Designing a minibinder against UPF0102 protein IPG76_12655

The binder covers a surface of UPF0102 protein IPG76_12655 where strands, a helix and neighbouring loops come together, mixing nonpolar side chains with charged ones. The binder itself is a helical protein of 64 residues.

Target sequence: MLTLFRRSNRKLNAKSHLELGRLGEALAIDFLKKNQYRIIAVNYTAPIGHSLSGRQISGEIDIIALDESSEPFILTFIEVKARSSVKIATPQAAVDLRKQRQIIRTSKVFRRTLGLQNDPFRFDVISVMISHDGESRIELLRDYFSDLDFRKVRWLDLPC

Starting binder sequence: DDEELKREMKRIALNFAEISGRDKEEALRFFEESAPEMLEKNKNEPPEEVLRKFIYLIIRRFFQ

All structures and changes in binding described here come from computation, not experiment. Each candidate is made from the working design, the best so far, and compared with it. Target residues are labelled as such; all others belong to the binder.

1. What does I12E+N15F do? In helix 1, I12 just grazes target L114, while N15 rests against target T113 and hydrogen-bonds to its backbone. Prediction: The modelled interaction gets much weaker, and the starting design stays. No reliable binding arrangement emerges. A charge beside a leucine and the loss of a hydrogen-bonding amide are both plausible causes.

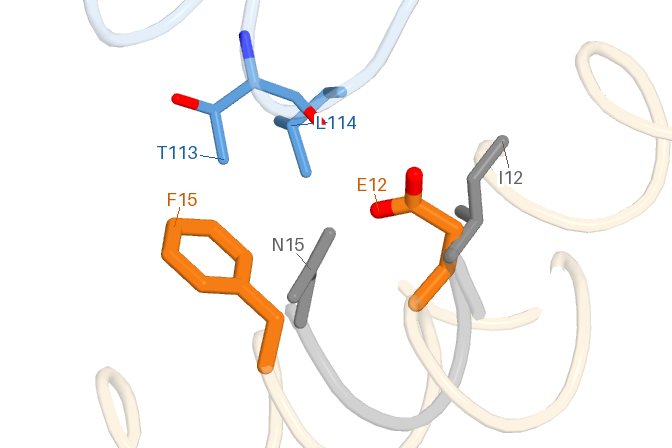
I12E+N15F near target T113 and L114, with old side chains in gray, new ones in orange and target residues in blue. In every panel, a dashed line is a polar contact in that particular model; the text follows the consensus of the predictions, so the two can differ.

2. What happens with R52M? In helix 3, R52 lies against target D119 and forms a salt bridge with it. Prediction: This edit makes the modelled interaction much weaker and is dropped. The binder cannot be placed with confidence. Methionine is long but uncharged, which suggests that the charge pairing matters here.

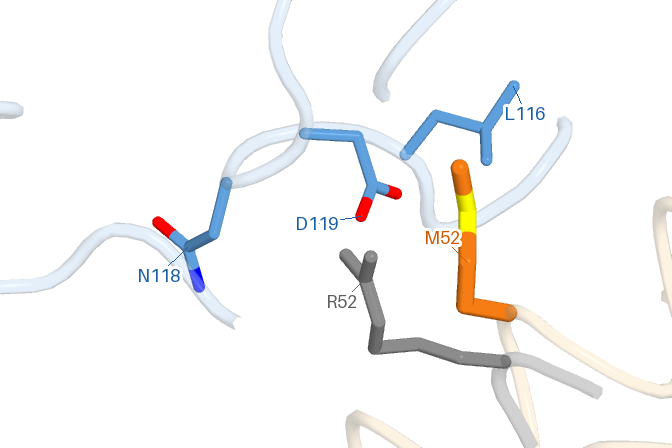
R52M with target L116, N118 and D119.

3. How does F16L+I19N fare? In helix 1, F16 touches target L114, and I19 sits among target Y44, F110 and L114. Prediction: The modelled interaction weakens, so the pair is set aside. L16 still meets target L114, but N19 retains only target Y44. N15 loses its hydrogen bond, although Q64 gains a backbone one with target I39. A polar amide may suit this nonpolar patch poorly, but neither edit is tested alone.

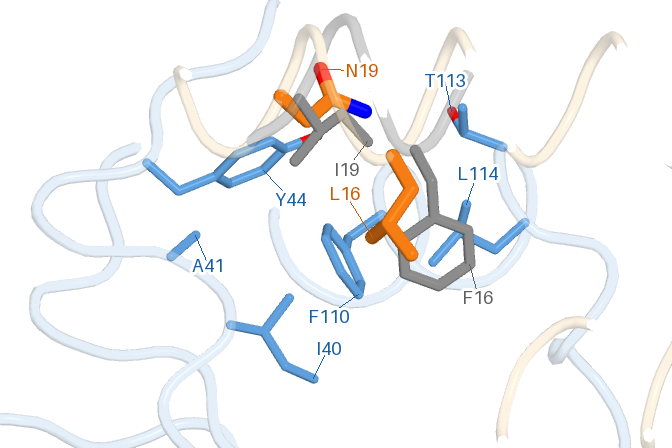
F16L+I19N with target Y44, F110, T113 and L114.

4. Does M38V change anything? M38 lies in helix 2 and makes no lasting contact with the target. Prediction: The modelled interaction stays about the same, and the working design keeps M38. Valine makes no lasting contact either, which probably explains the indifference.

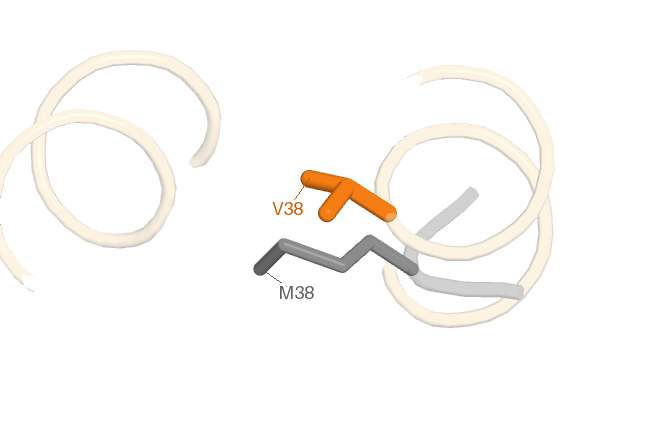
M38V, with no target residue near enough to be drawn.

5. What follows from I19Y? The isoleucine being replaced contacts target Y44, F110 and L114. Prediction: A much weaker modelled interaction follows, so I19 stays. No dependable complex is found. Tyrosine's ring and hydroxyl may be too bulky or too polar for a site that accommodates a compact hydrocarbon side chain.

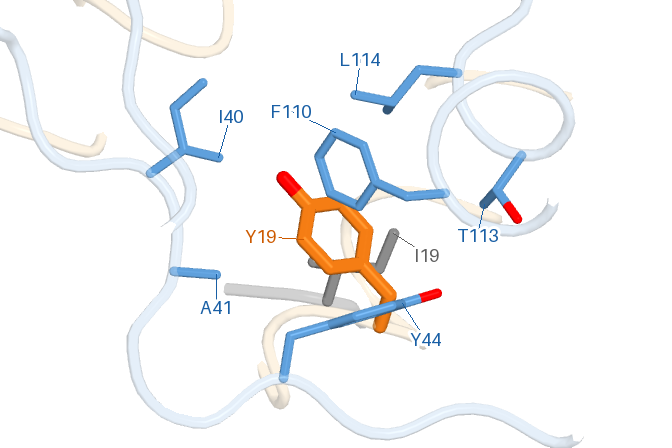
I19Y among target I40, Y44, F110 and L114.

6. What is the effect of I12L+I55L? I12 has only a glancing contact with target L114, while I55 in helix 3 rests on target G115 and L116. Prediction: The modelled interaction gets weaker, and the pair is not adopted. L12 now packs against target L114, and L55 meets target L114 and L116 but leaves target G115. The chemistry is nearly unchanged, so shape may matter, though the contacts alone do not explain the loss.

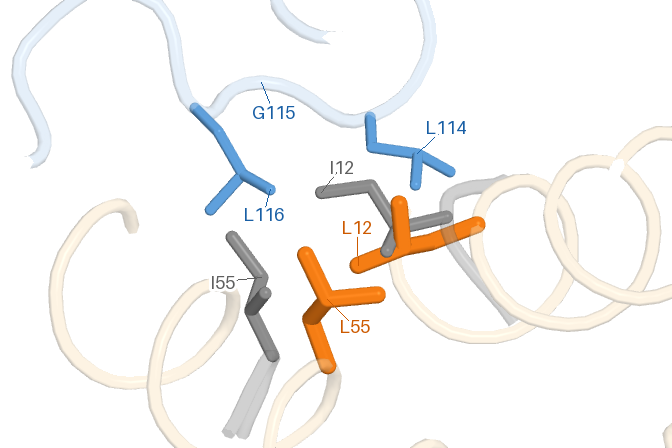
I12L+I55L beside target L114, G115 and L116.

7. What does Y56K+R60G do to the interface? In helix 3, Y56 touches target L66, L116 and D119, hydrogen-bonding to the last. R60 forms a salt bridge with target E68 and lies against target R38 despite their like charges, sharing a backbone hydrogen bond with it. Prediction: The modelled interaction becomes far weaker, and both edits are discarded. The binder's position is uncertain. Losing the aromatic ring or the salt bridge could be responsible, and glycine may also loosen the helix.

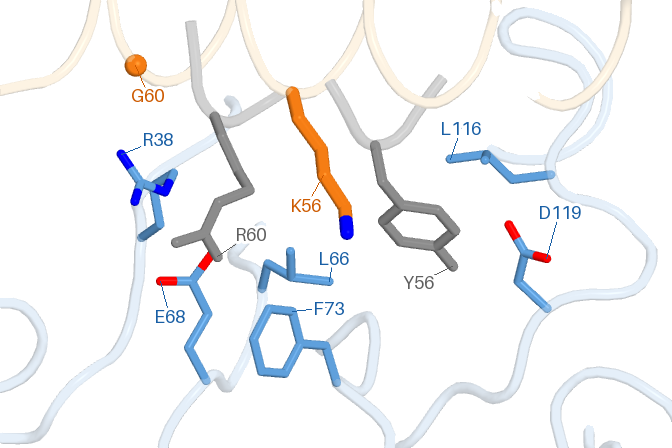
Y56K+R60G with target R38, L66, E68, L116 and D119.

8. How does Y56L+R60E compare with the working design? It replaces the same tyrosine, bonded to target D119, and the same arginine, next to target R38 and E68. Prediction: Here too the modelled interaction is far weaker, so Y56 and R60 remain. No trustworthy placement results. Leucine cannot supply tyrosine's hydrogen bond, and glutamate, though it might attract target R38, could repel target E68.

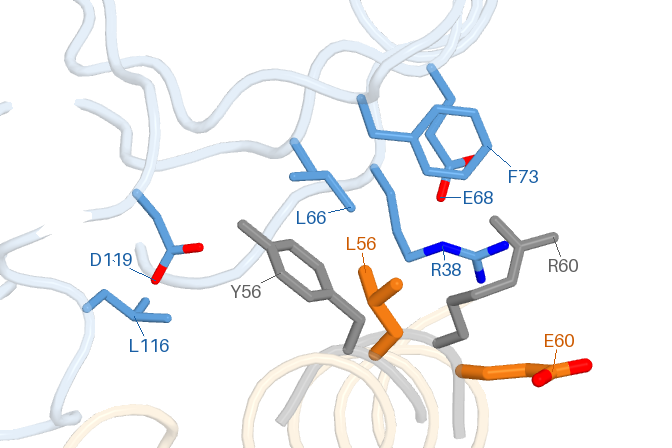
Y56L+R60E with target R38, L66, E68, L116 and D119.

9. What comes of F16D+I59T? F16 leans on target L114, and I59 in helix 3 leans on target I40, a strand residue. Prediction: The pair greatly weakens the modelled interaction and is dropped. There is no reliable complex to inspect. Both edits put polar groups against nonpolar target side chains, where shedding water is likely to be costly.

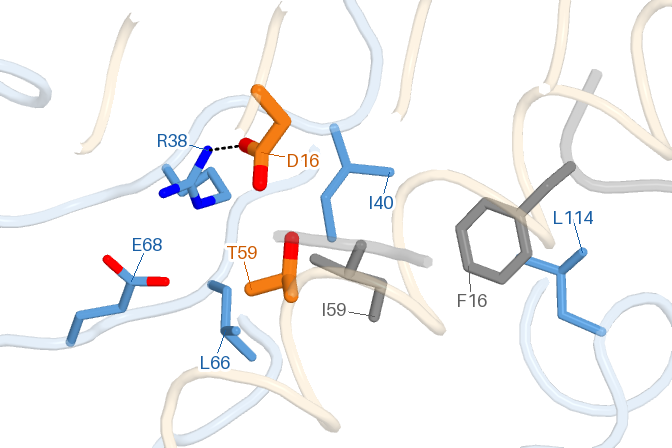
F16D+I59T near target I40, L66 and L114.

10. What happens with I55V+I59M? I55 contacts target G115 and L116, and I59, one helical turn along, contacts target I40. Prediction: The modelled interaction gets stronger, and both edits enter the working design. V55 keeps target L116, M59 reaches target I40 and L66, and R60 picks up target F73. A smaller side chain beside a longer, flexible one may fit the surface better, though the credit cannot be divided.

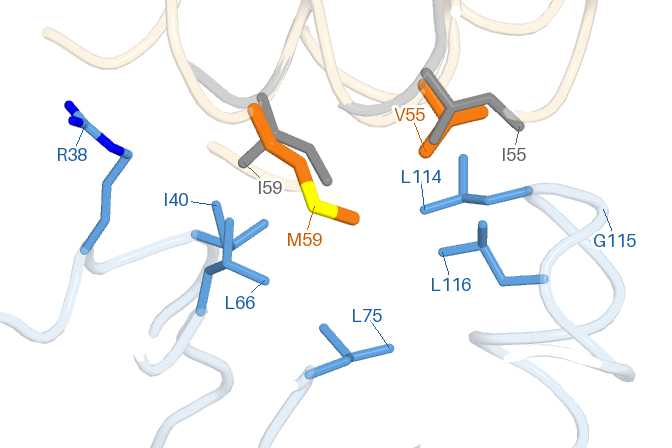
I55V+I59M with target I40, L66, G115 and L116.

11. Does S20T make a difference? S20 in helix 1 only brushes target I40. Prediction: A stronger modelled interaction results, and T20 is carried forward. Threonine lightly touches target I40 and A41, while I19 loses contact with target Y44. The added methyl group may fill a little space, but these contacts do not clearly explain the gain.

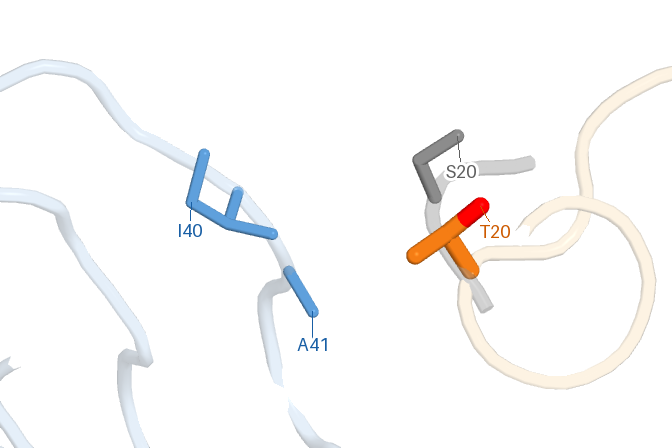
S20T beside target I40 and A41.

12. How does M59S fare? In the working design, M59 rests against target I40. Prediction: The modelled interaction gets much weaker, so M59 stays. Serine scarcely reaches target R38 and I40. F16 loses target I40 and L114, and Y56 loses target L116, although N15, I19 and F63 gain contacts. Nonpolar bulk at position 59 seems to support the packing around it.

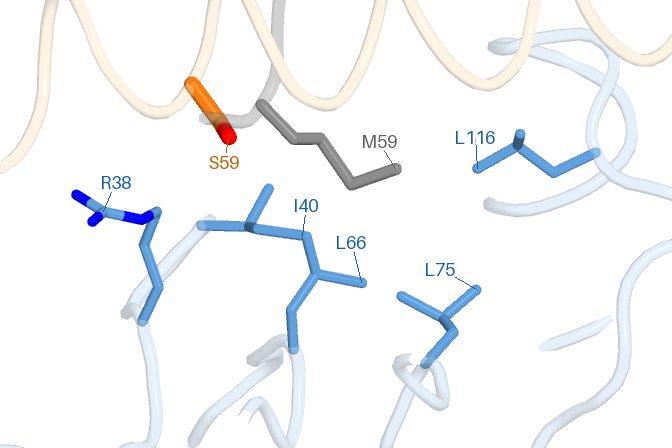
M59S with target R38, I40, L66 and L116.

13. What is the effect of T20Y+R60W? T20 skims target I40 and A41. R60 touches target L66 and F73, alongside its backbone hydrogen bond with target R38 and salt bridge with target E68. Prediction: The modelled interaction is far weaker, and neither edit is kept. The binder finds no convincing position. Either large ring could crowd the interface, and tryptophan cannot replace the salt bridge.

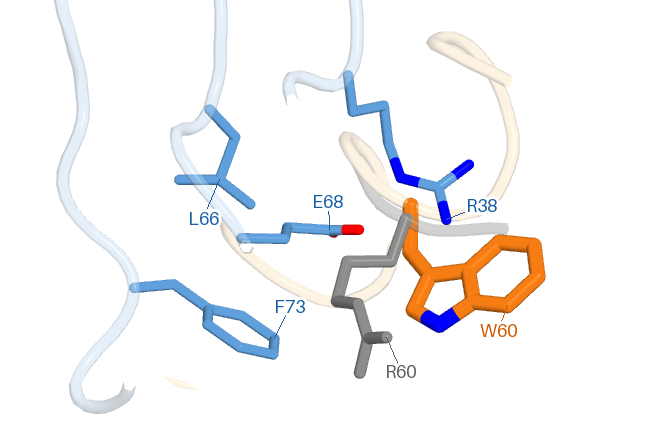
R60W laid onto the earlier design's pose, with target R38, L66, E68 and F73.

14. What does I12L do alone? I12 still makes only marginal contact with target L114. Prediction: The modelled interaction strengthens, and L12 joins the working design. Leucine settles against target L114, and Q64 gains contact with target R38. Branching farther from the backbone probably improves the side chain's reach. This points to I55L as the liability in candidate 6, although the surrounding design has since changed.

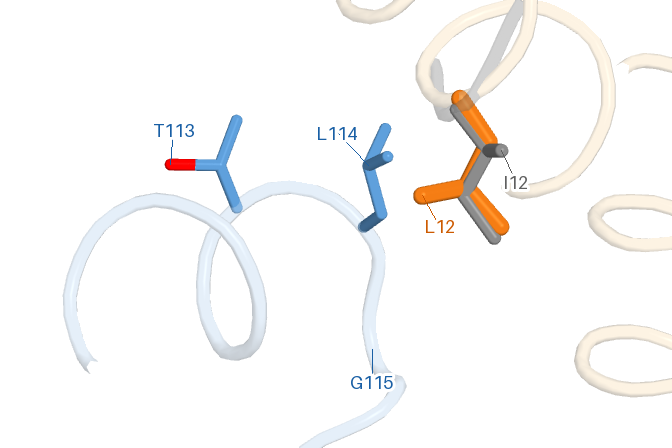
I12L beside target T113, L114 and G115.

15. What follows from F16G+M59F? F16 spans target I40 and L114, and M59 also touches target I40. Prediction: The pair gives a weaker modelled interaction and is set aside. G16 hardly meets target L114, while F59 contacts target I40, L114 and L116. R60 loses its hydrogen bond with target R38 and its packing against target L66 and F73. The new ring may partly fill the vacated space while displacing R60, and glycine may destabilize helix 1.

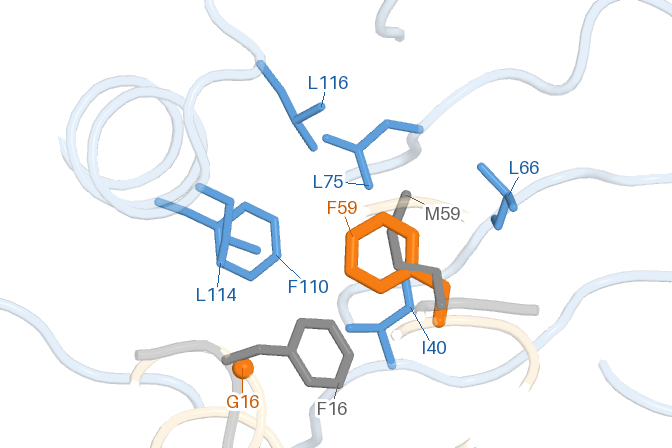
F16G+M59F with target I40, L66, L114 and L116.

16. How does L12S+R22P turn out? L12 lies against target L114, whereas R22 sits in a loop without lasting target contact. Prediction: The modelled interaction weakens greatly, leaving the working design unchanged. S12 barely reaches target L114, and Q64 loses target R38. Reduced nonpolar packing is a plausible cause, but proline could also distort the loop after helix 1.

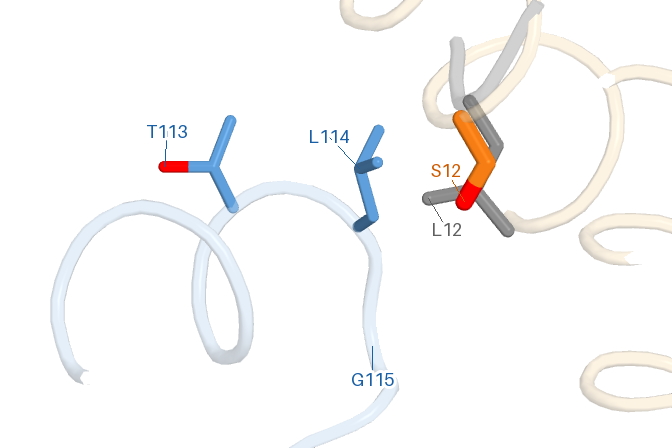
L12S beside target T113, L114 and G115.

17. What happens with F16L+F62L? F16 contacts target I40 and L114, while F62 in helix 3 has no persistent target partner. Prediction: The modelled interaction gets stronger, and both edits are kept. L16 retains only target L114, and L62 still has no partner. M59 gains target F110, and F63 gains packing and a backbone hydrogen bond with target R38, while R60 loses target L66 and Q64 loses target R38. Smaller side chains may let their neighbours settle differently, but either edit could be responsible.

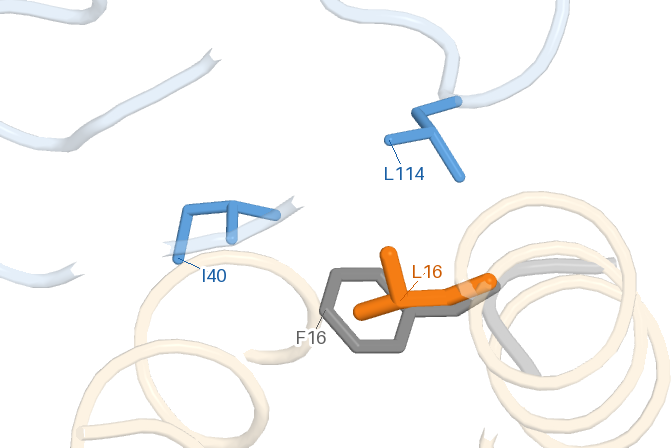
F16L with target I40 and L114.

18. What does F63L do? In the loop after helix 3, F63 lies against target R38 and I40 and shares a backbone hydrogen bond with the former. Prediction: The modelled interaction becomes weaker, so F63 stays. L63 keeps only target I40, and Q64 loses its backbone hydrogen bond with target I39. The broad aromatic ring probably helps hold the binder's tail along this strand.

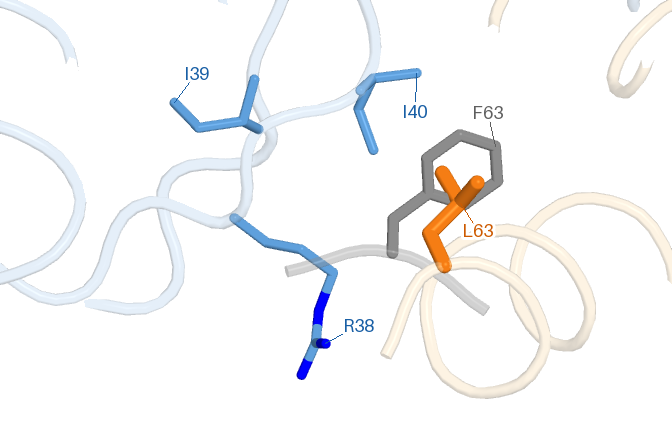
F63L with target R38, I39 and I40.

The best design overall is candidate 17, carrying I12L+F16L+S20T+I55V+I59M+F62L. Its modelled interaction is much stronger than that of the starting design, and its interface is predicted with confidence.

Final binder sequence: DDEELKREMKRLALNLAEITGRDKEEALRFFEESAPEMLEKNKNEPPEEVLRKFVYLIMRRLFQ

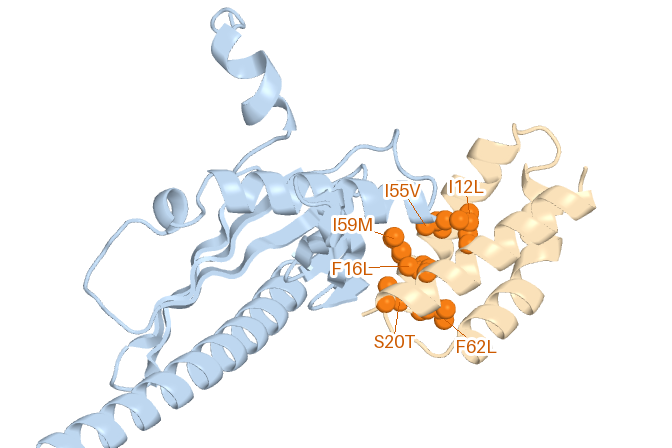
The whole final complex, with the target in pale blue, the binder in pale orange and side chains that differ from the start as orange spheres.

Against this target, the predictions favor a nonpolar centre built from helices 1 and 3. Medium-sized aliphatic side chains, L12, L16 and I19, gather around target L114, with I19 also reaching target Y44 and F110, and the small T20 meets target I40. From helix 3, V55 covers target L114 and L116, and the flexible M59 spans target I40 and F110. Only the gains from L12 and T20 are isolated; the other retained edits arrive in pairs.

Around that centre, the predictions favor specific polar partners: R52 for a salt bridge with target D119, Y56 for aromatic packing and a hydrogen bond to the same aspartate, and R60 for a salt bridge with target E68. The evidence for Y56 and R60 comes only from combined edits. At the tail, an aromatic F63 against target R38 and I40 appears to support the backbone bond between Q64 and target I39.

The predictions argue against removing the charge at position 52, putting tyrosine at 19, shrinking 59 to serine or trading the ring at 63 for leucine. Paired edits also suggest avoiding polar or very small side chains at 12, 16 and 19. Within the nonpolar centre, fit appears to count for more than sheer size.